# Mutations in a minibinder against archaemetzincin

The target was archaemetzincin from Aquificota, a member of a zinc metalloprotease family. The site covered a short strand together with surrounding loops and helices, and the binder was a 73-residue helical minibinder ending in a short tail.

Target sequence: MNIRFIRLQPYSPEDNIDKNLLTGRLVEIFKTPVMWNSPVMIPQIAFDNYRNQYLGSYFLKDLLKFKKDNEIILGIVSKDLYEPELNFVFGVASPLTKTAVISTYRLHNSFYGIPENYEIFMDRVTKEAVHEIGHTLGLGHCPNPECVMHFSNSIEDTDRKSYYFCPSCYKKVLSSLGL

Starting binder: MTDEEIRQKQAELQENSPEYRAVYRRFREVAEDPSLSPEEKEKEWMKLLEKAGKLVGAEDNLEDLAAYFFVYQ

Computed backbone of the complex, before any changes:
């Protein structure tokens, strides 16, 4: 499989992401160029008024409009996401369409009643982005709690793990990218 | 089919079709199989997606079905 670009699709309203920092981290990890699209309007049809949340998988469908052949596309949403039977998700991915979306909503310390820390926020954004892109490359969850592919039940799990793949998972990433 | 029709049919099949549940279960088994390369997983997933498309009645909408059918956290 030849992936030529990782495409980042922000949705309005945007969170305050250091785009150069995230780009540099993703290029380092995936050895693949990163392209930022202009923001698009968040699809209100995905909004569930009772939950005050957007359906995450709807974004996987919506991203197909902006995806080009031989790309991975990652949506970035500042609003809270859910999936059926779950109270929330940090992100979701579809490996068959090479689409993923993350939510930054619960990555802020203020969501947890703690003073903001931008470095921690950007690390969390990086971890979720790398995790969901890993799924688009065919990786499952890893039992190593320090691997970025470890499943996070809570923000504490996310804070515990690295934004790097463990060696075993990284071999699979490089194989998927033809590297 | 529309997105809502696909989602509604998937929900119906998940509850009422052992064949559909087996296809969905196989998607997850392939995803978590450490012995499969990403390329091998993709080949298996495409076969399963085609089968799911027939069961849902969405053979002309396989890309849309893929976006909803197998979603990872």
């Amino acid at each position: 499989m030849n992936i030529r670009f990782i495409r980042l699709q922000p949705y309005s309203p945007e969170d305050n992401i250091d785009k150069n920092l995230l780009t540099g981290r993703l290029v380092e990890i995936f050895k693949t160029p990163v392209m930022w699209n202009s923001p698009v309007m968040i699809p209100q049809i995905a909004f569930d008024n009772y939950r005050n949340q957007y359906l995450g998988s709807y974004f996987l469908k919506d991203l197909l409009k902006f995806k080009k052949d031989n790309e991975i596309i990652l949506g970035i949403v500042s609003k809270d996401l859910y999936e059926p039977e779950l109270n929330f998700v940090f992100g979701v991915a579809s490996p068959l369409t090479k689409t993923a979306v993350i939510s930054t909503y619960r990555l802020h310390n203020s969501f947890y009643g703690i003073p903001e820390n931008y470095e921690i926020f950007m690390d969390r954004v990086t971890k979720e982005a790398v995790h969901e892109i890993g799924h688009t490359l065919g990786l499952g969850h890893c039992p190593n709690p320090e691997c970025v592919m470890h499943f996070s039940n809570s923000i504490e799990d996310t804070d515990r793990k690295s934004y790097y793949f463990c060696p075993s998972c990284y071999k699979k990433v490089l194989s998927s990218l033809g590297l | 089919m529309t997105d809502e029709e696909i989602r509604q049919k998937q929900a119906e099949l998940q509850e009422n079709s052992p064949e559909y549940r087996a296809v969905y279960r196989r998607f997850r088994e392939v995803a978590e199989d450490p012995s499969l390369s990403p390329e091998e997983k993709e080949k298996e997933w495409m076969k399963l997606l085609e089968k799911a498309g027939k069961l849902v009645g969405a053979e002309d909408n396989l890309e849309d079905l893929a976006a909803y059918f197998f979603v990872y956290q």

On the target, the strand ran from Gly91 to Ser94 and led into a loop carrying Pro95 and Leu96. Helices supplied Ser57, Leu60, Lys61, His131, His135 and Lys172, among others, and another loop held Gly138 to His141.

Nothing was measured: all structures and outcomes here were computed predictions. Each variant was made from the baseline, the best design up to that point, and its mutations were carried forward only if it ranked higher.

## Glu32Ile and Glu63Lys

With Glu32Ile and Glu63Lys, the binder was predicted to hold the target less firmly. Binder Glu32 had grazed target Gly140 and His141, while isoleucine grazed only Gly140. Binder Glu63 had rested against target Leu64, whereas lysine scarcely reached Leu64 and Thr97. The tail also lost packing against target Leu60 and Gly140. Neither mutation could be blamed alone, and both were dropped.

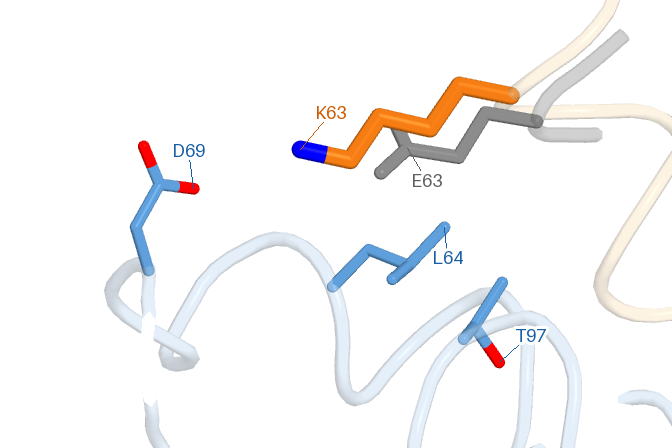
Glu63Lys is shown with the old side chain in gray, the new one in orange, and target Leu64, Asp69 and Thr97 in blue. Throughout, dashed lines are the polar contacts of just the one model drawn; the discussion ignores those that don't recur across predictions.

## Ala31Val

For the Ala31Val variant, binding was expected to be much stronger than the baseline's. In the binder's second helix, alanine had lightly touched target Gly138 and Gly140, and valine added only a glancing contact with Leu139. Its neighbour Glu32, however, now packed against target Gly140 and hydrogen-bonded to His141. The larger side chain may have seated the helix better against this loop, outweighing some packing lost elsewhere. This variant became the baseline.

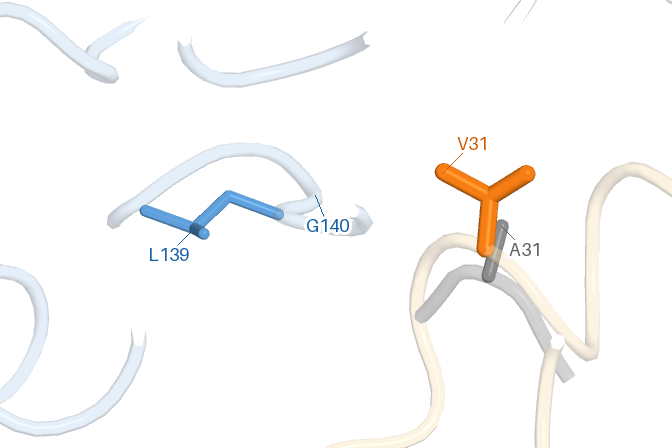
Ala31Val is shown beside target Leu139 and Gly140.

## Asp3Met and Tyr68Ser

Against the baseline, Asp3Met with Tyr68Ser was predicted to leave binding about unchanged. In the first helix, methionine replaced a salt bridge to target Lys61 with packing. In the fourth, serine gave up tyrosine's contacts with target Tyr58 and Lys61. Binder Phe69 and Phe70 gained contacts, which may have offset the losses. Neither mutation was kept.

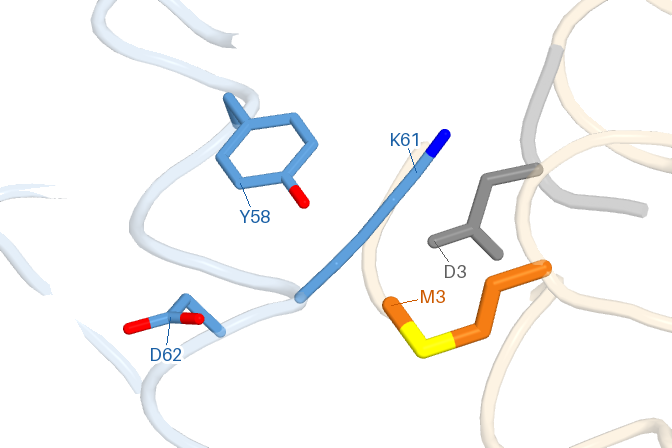
Asp3Met is shown with target Tyr58, Lys61 and Asp62.

## Val31Arg and Phe70Leu

Next to the baseline, the variant with Val31Arg and Phe70Leu was modelled to bind far worse. Arginine only skimmed target Gly138 and Gly140, losing valine's light touch on Leu139. In the tail, phenylalanine had lain against target Leu96, while leucine met Ser57, Leu60 and Glu83. Binder Tyr72 also lost its backbone hydrogen bond to target Ala93. The long, charged arginine, the rearranged tail or both could have been responsible.

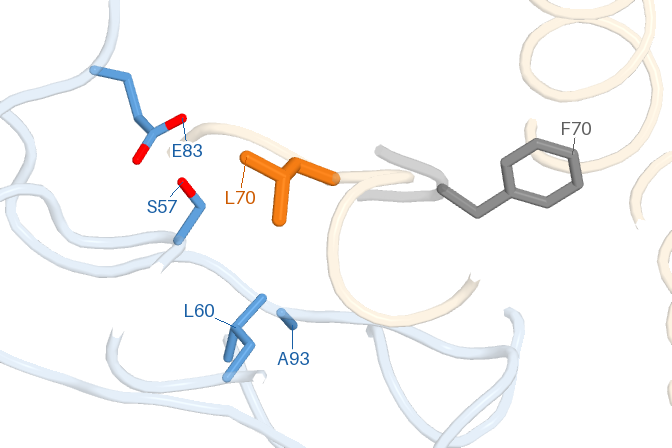
Phe70Leu is shown with target Ser57, Leu60, Glu83 and Ala93, the old binder overlaid on the new pose.

## Ala66Thr and Tyr72Lys

The computed interaction suffered greatly with Ala66Thr and Tyr72Lys. In the fourth helix, threonine kept alanine's packing against target Leu96 and added Thr97, but lost the backbone hydrogen bond to Ser94. In the tail, tyrosine had bonded to the backbone of target Ala93 and leaned on His135 and His141; lysine lay against Glu83 and Leu86 instead. The binder's whole pose shifted, and the two effects could not be separated.

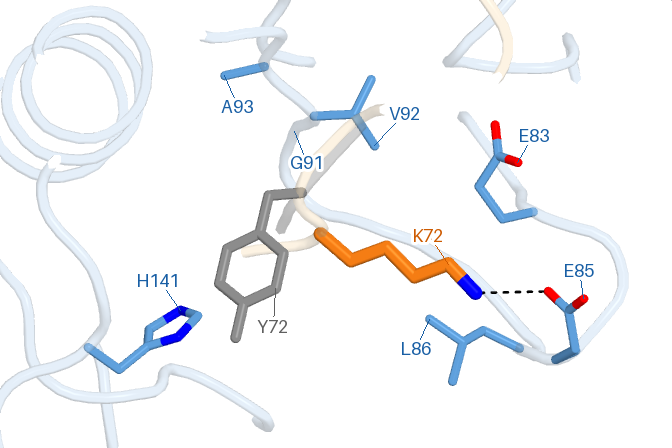
Tyr72Lys is shown among target residues including Glu83, Leu86, Ala93 and His141.

## Asp3Pro

With Asp3Pro, the binder's predicted hold on the target was far weaker. Proline traded the salt bridge to target Lys61 for packing against Tyr58 and Lys61. The variant containing Asp3Met had lost the same bridge at no net cost, so that loss alone was an unconvincing explanation. Proline's rigid backbone may have mattered, but the contacts did not settle it.

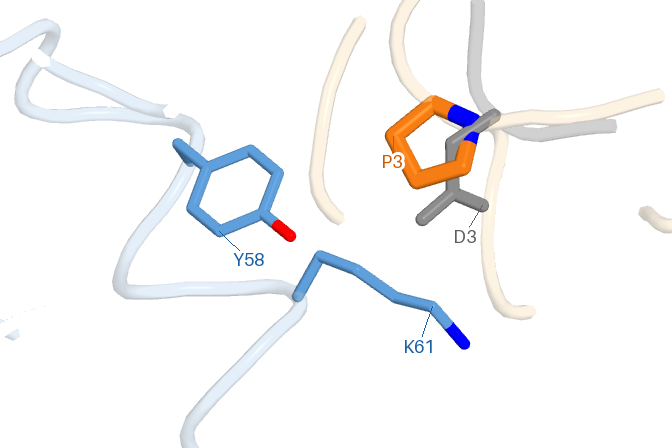
Asp3Pro is shown next to target Tyr58 and Lys61.

## Leu49Tyr

For the Leu49Tyr variant, expected binding fell far below the baseline's. Both side chains reached from the third helix to target Leu96. Around them, binder Met46 lost contact with Leu96 and binder Phe27 gained it, while packing against target Tyr58 and Leu60 was reduced. The bulky ring probably fitted this hydrophobic cluster less well than leucine.

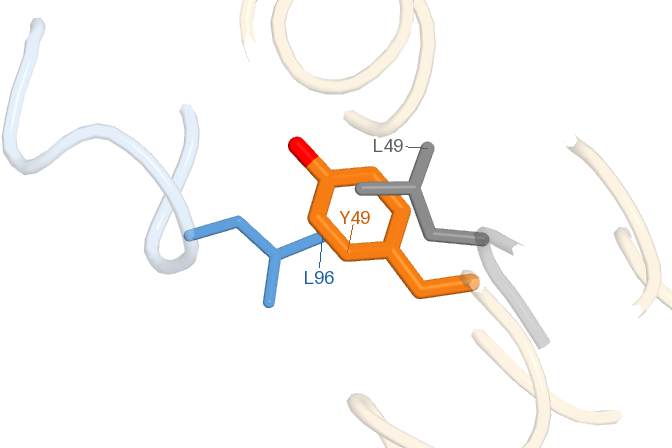
Leu49Tyr is shown against target Leu96.

## Leu49Asp

Against the baseline, Leu49Asp was predicted to make a much poorer binder. Aspartate still touched target Leu96, so the contacts alone did not explain the drop. A likely cause was the cost of stripping water from a carboxylate beside a nonpolar side chain. Leucine stayed.

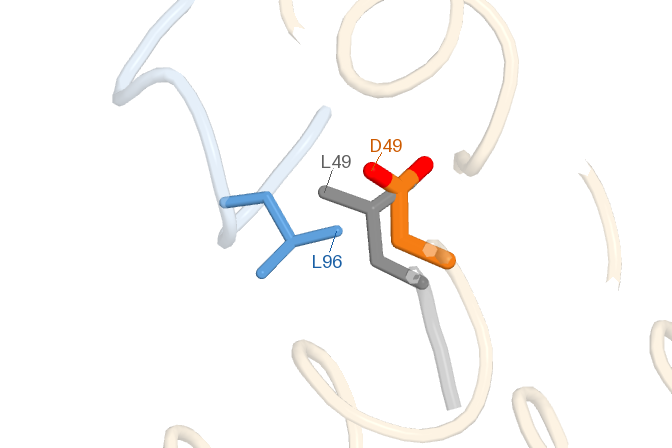
Leu49Asp is shown against target Leu96.

## Asp64Glu

Next to the baseline, the Asp64Glu variant was computed to bind worse. Aspartate, in the fourth helix, had both packed against target Lys61 and formed a salt bridge with it. Glutamate kept only the packing. The charge was the same, so the extra methylene presumably carried the carboxylate out of position in this pose.

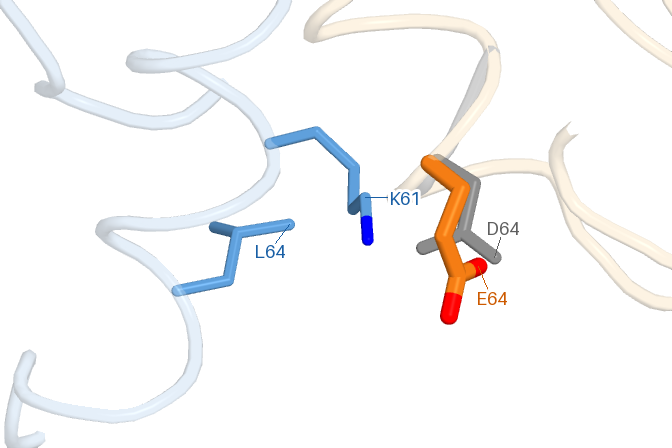
Asp64Glu is shown with target Lys61 and Leu64.

## Ala67Tyr

The modelled interaction between the target and the Ala67Tyr variant suffered badly. Like alanine, tyrosine lay against target Leu60 and Lys61, and it added a hydrogen bond to Lys61. Its neighbours in the binder's fourth helix lost ground: Asp64 and Tyr68 shed packing, and Ala66 lost its backbone bond to target Ser94. The ring seemed too large for a place where the helix ran close to the target.

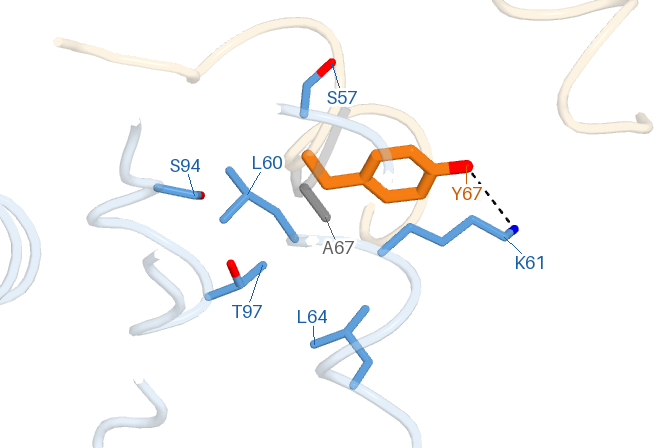
Ala67Tyr is shown among target residues including Leu60, Lys61 and Ser94.

## Val71Tyr

With Val71Tyr, the binder was predicted to grip the target much less firmly. This tail valine had nestled against target Leu60 and Val92. Tyrosine kept both, reached Ser57, Glu83 and Ser94, and hydrogen-bonded to Glu83. These added contacts gave no account of the decline, although crowding of the tail was a possibility.

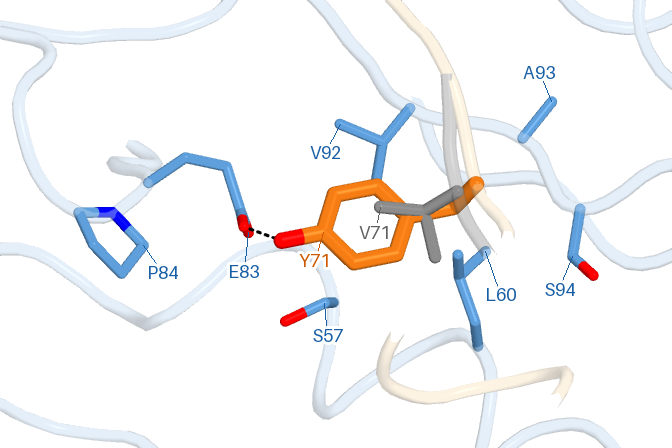
Val71Tyr is shown among target residues including Ser57, Leu60, Glu83, Val92 and Ser94.

## Lys41Tyr

For the Lys41Tyr variant, binding was expected to be much weaker than the baseline's. Lysine, in the third helix, had hydrogen-bonded to the backbone of target Gly138. The variant could not be placed reliably on the target, so its contacts remained uncertain. A stiff ring may have been unable to stand in for a flexible hydrogen-bond donor.

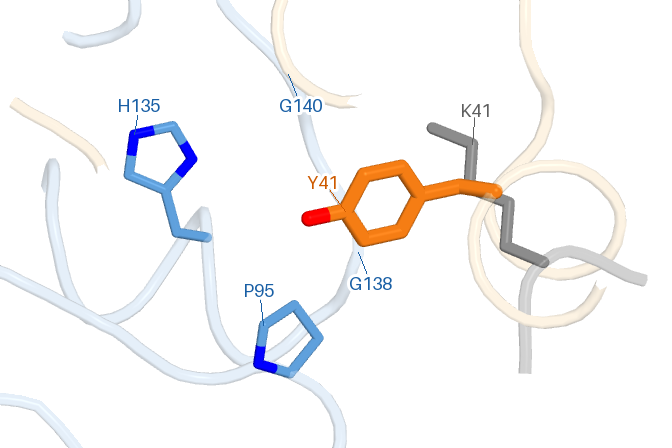
Lys41Tyr is shown with target Pro95, His135, Gly138 and Gly140.

## Lys41Asn

Against the baseline, Lys41Asn left a far poorer binder in the prediction. Asparagine lost the bond to target Gly138 and found no stable partner. Binder Glu32 also lost its hydrogen bonds to target His141, and binder Pro38 came away from target Ser176. Asparagine can donate a hydrogen bond, but it was probably too short to do so here.

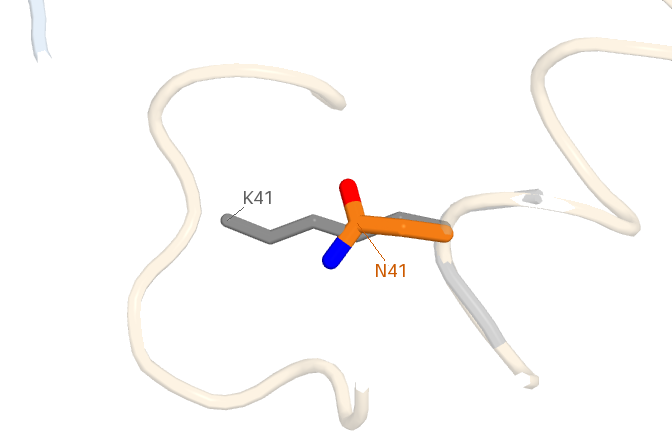
Lys41Asn is shown with the old binder overlaid on the new pose and no target residue near enough to draw.

## Glu32His and Tyr72Asn

Next to the baseline, the variant with Glu32His and Tyr72Asn was predicted to bind far worse. Histidine still touched target His141 but lacked glutamate's hydrogen bonds to that residue's backbone and side chain, as well as its packing against Gly140. Asparagine exchanged tyrosine's contacts with target Ala93, His135 and His141 for packing against Leu86. Either set of losses could have contributed.

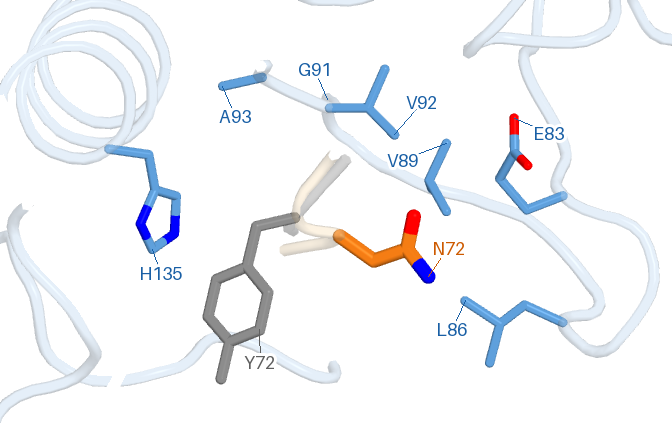
Tyr72Asn is shown among target residues including Leu86, Ala93 and His135.

## Tyr72Pro

The computed interaction between the target and the Tyr72Pro variant benefited. Proline gave up tyrosine's bond to target Ala93 and its packing against His135 and His141, merely brushing residues such as Leu86, Val89 and Val92. Elsewhere, binder Phe69 gained a backbone bond to target Ser94, and binder Phe70 settled against target Ser57 and Leu60, while binder Met46, Asp64 and Ala67 lost some packing.

Proline may have stiffened the tail in a favourable shape. Some of the same gains had appeared in the poorer variants carrying lysine or asparagine here, so contacts alone did not explain the result. Tyr72Pro joined Ala31Val in the baseline.

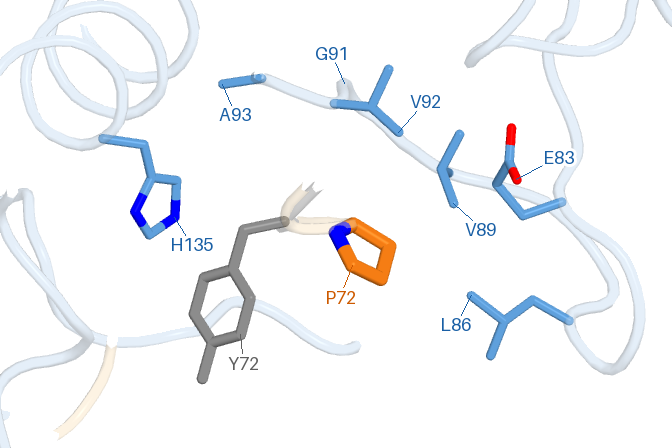
Tyr72Pro is shown among target residues including Glu83, Leu86, Val89, Gly91 and Val92.

## Glu63Met

With Glu63Met, the binder was modelled to hold the target about as firmly as before. Glutamate's packing against target Leu64 gave way to faint contacts with Leu64, Leu96 and Thr97. This suggested that the original contact contributed little, at least in this baseline. The mutation was not kept.

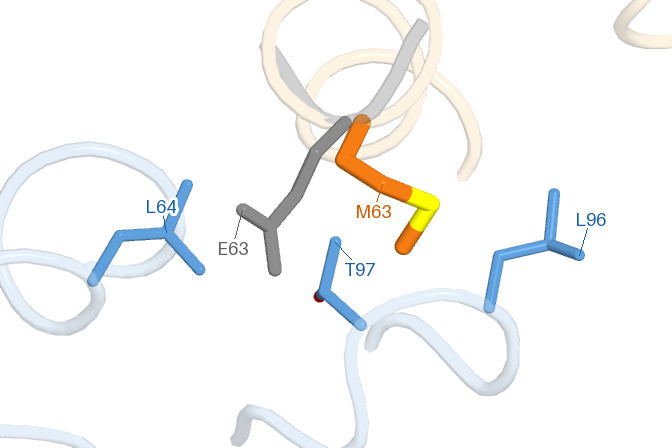
Glu63Met is shown with target Leu64, Leu96 and Thr97.

## Trp45Leu

For the Trp45Leu variant, binding was expected to be weaker than the baseline's. From the third helix, tryptophan had spanned target Pro95, Leu96 and Gly138, whereas leucine reached only the first two. Binder Gln73 also lost contacts with target Val89 and His131, while gaining a hydrogen bond to Glu128. The broad indole ring appeared better suited to bridging the two target loops.

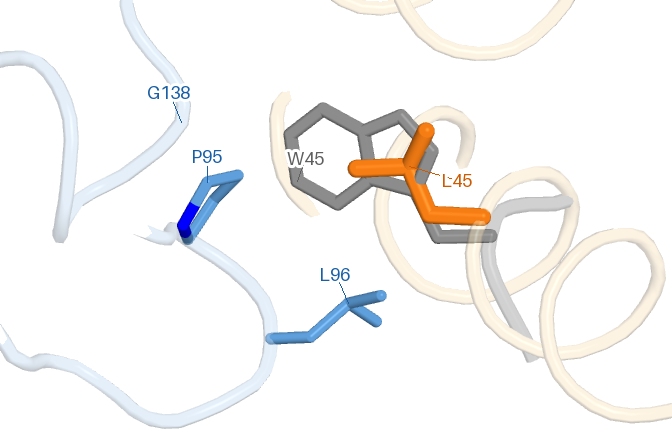
Trp45Leu is shown with target Pro95, Leu96 and Gly138.

## Lys41Gln and Gln73Asn

Against the baseline, Lys41Gln with Gln73Asn was predicted to give a better binder. Binder Gln41 preserved lysine's bond to the backbone of target Gly138, packed against that residue and added a hydrogen bond to target Lys172. Nearby, binder Leu36 gained a backbone bond to the same lysine, and binder Pro38 met target Ser175.

At the tail's end, Asn73 retained its predecessor's contacts: packing against target Val89, a hydrogen bond to the Phe90 backbone, and bonds from its own backbone to Gly91, His131, His135 and His141. The new contacts clustered around binder position 41, where a neutral amide may have suited the nearby target lysine, but neither mutation was tested alone. Both were carried forward.

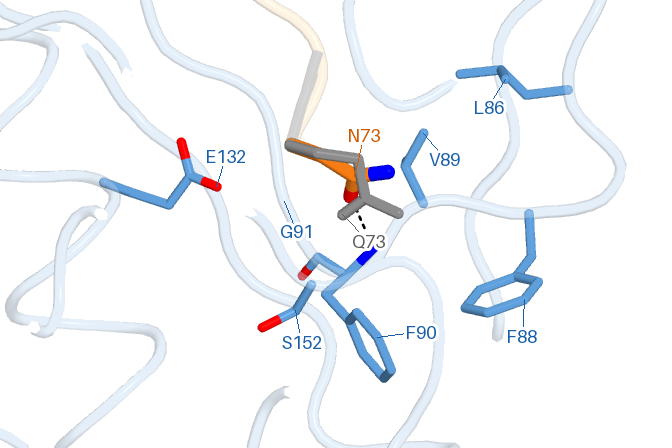
Gln73Asn is shown among target residues including Val89, Phe90, Gly91 and Glu132.

## The resulting design

The best design overall carried Ala31Val, Lys41Gln, Tyr72Pro and Gln73Asn. It was predicted to bind far better than the start, and its interface was modelled with confidence.

Final binder: MTDEEIRQKQAELQENSPEYRAVYRRFREVVEDPSLSPEEQEKEWMKLLEKAGKLVGAEDNLEDLAAYFFVPN

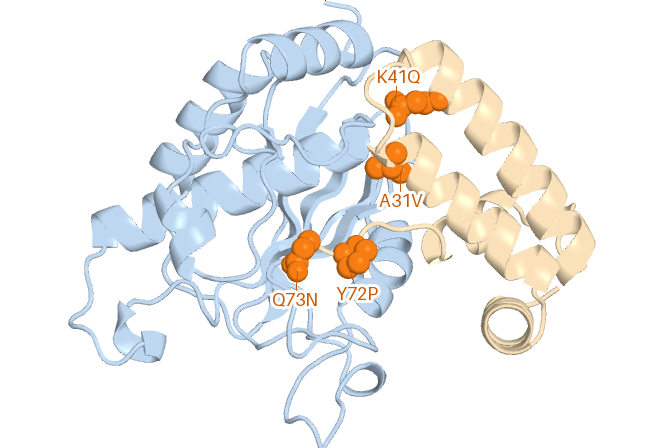
The whole final complex is shown with the target in pale blue, the binder in pale orange and the side chains that differ from the start as orange spheres.

## What this target wants from a binder

Around target Pro95 and Leu96, the predictions favoured a hydrophobic cluster, supplied in the final binder by Phe27, Trp45, Leu49, Ala66 and Phe69. A broad aromatic suited position 45, and leucine suited position 49 far better than a bulky ring or an acid.

Along the target loop from Gly138 to His141, they favoured valine at binder position 31, alongside a hydrogen-bonding glutamate at 32. Binder position 41 did best with a long, flexible donor that reached the target backbone, as glutamine and lysine did; asparagine and tyrosine fared badly.

In the tail, they favoured proline at binder position 72. In that arrangement, binder Phe70 covered target Leu60 and Val92, while the backbones of binder Phe69, Val71 and Asn73 bonded to the target strand, with Asn73 also reaching the histidines.

The predictions argued against tyrosine in place of the binder's compact Ala67 or Val71, against proline at position 3, and against lengthening Asp64, although its salt bridge was absent from the final interface. Overall, they favoured side chains sized to their surroundings over larger ones that simply touched more of the target.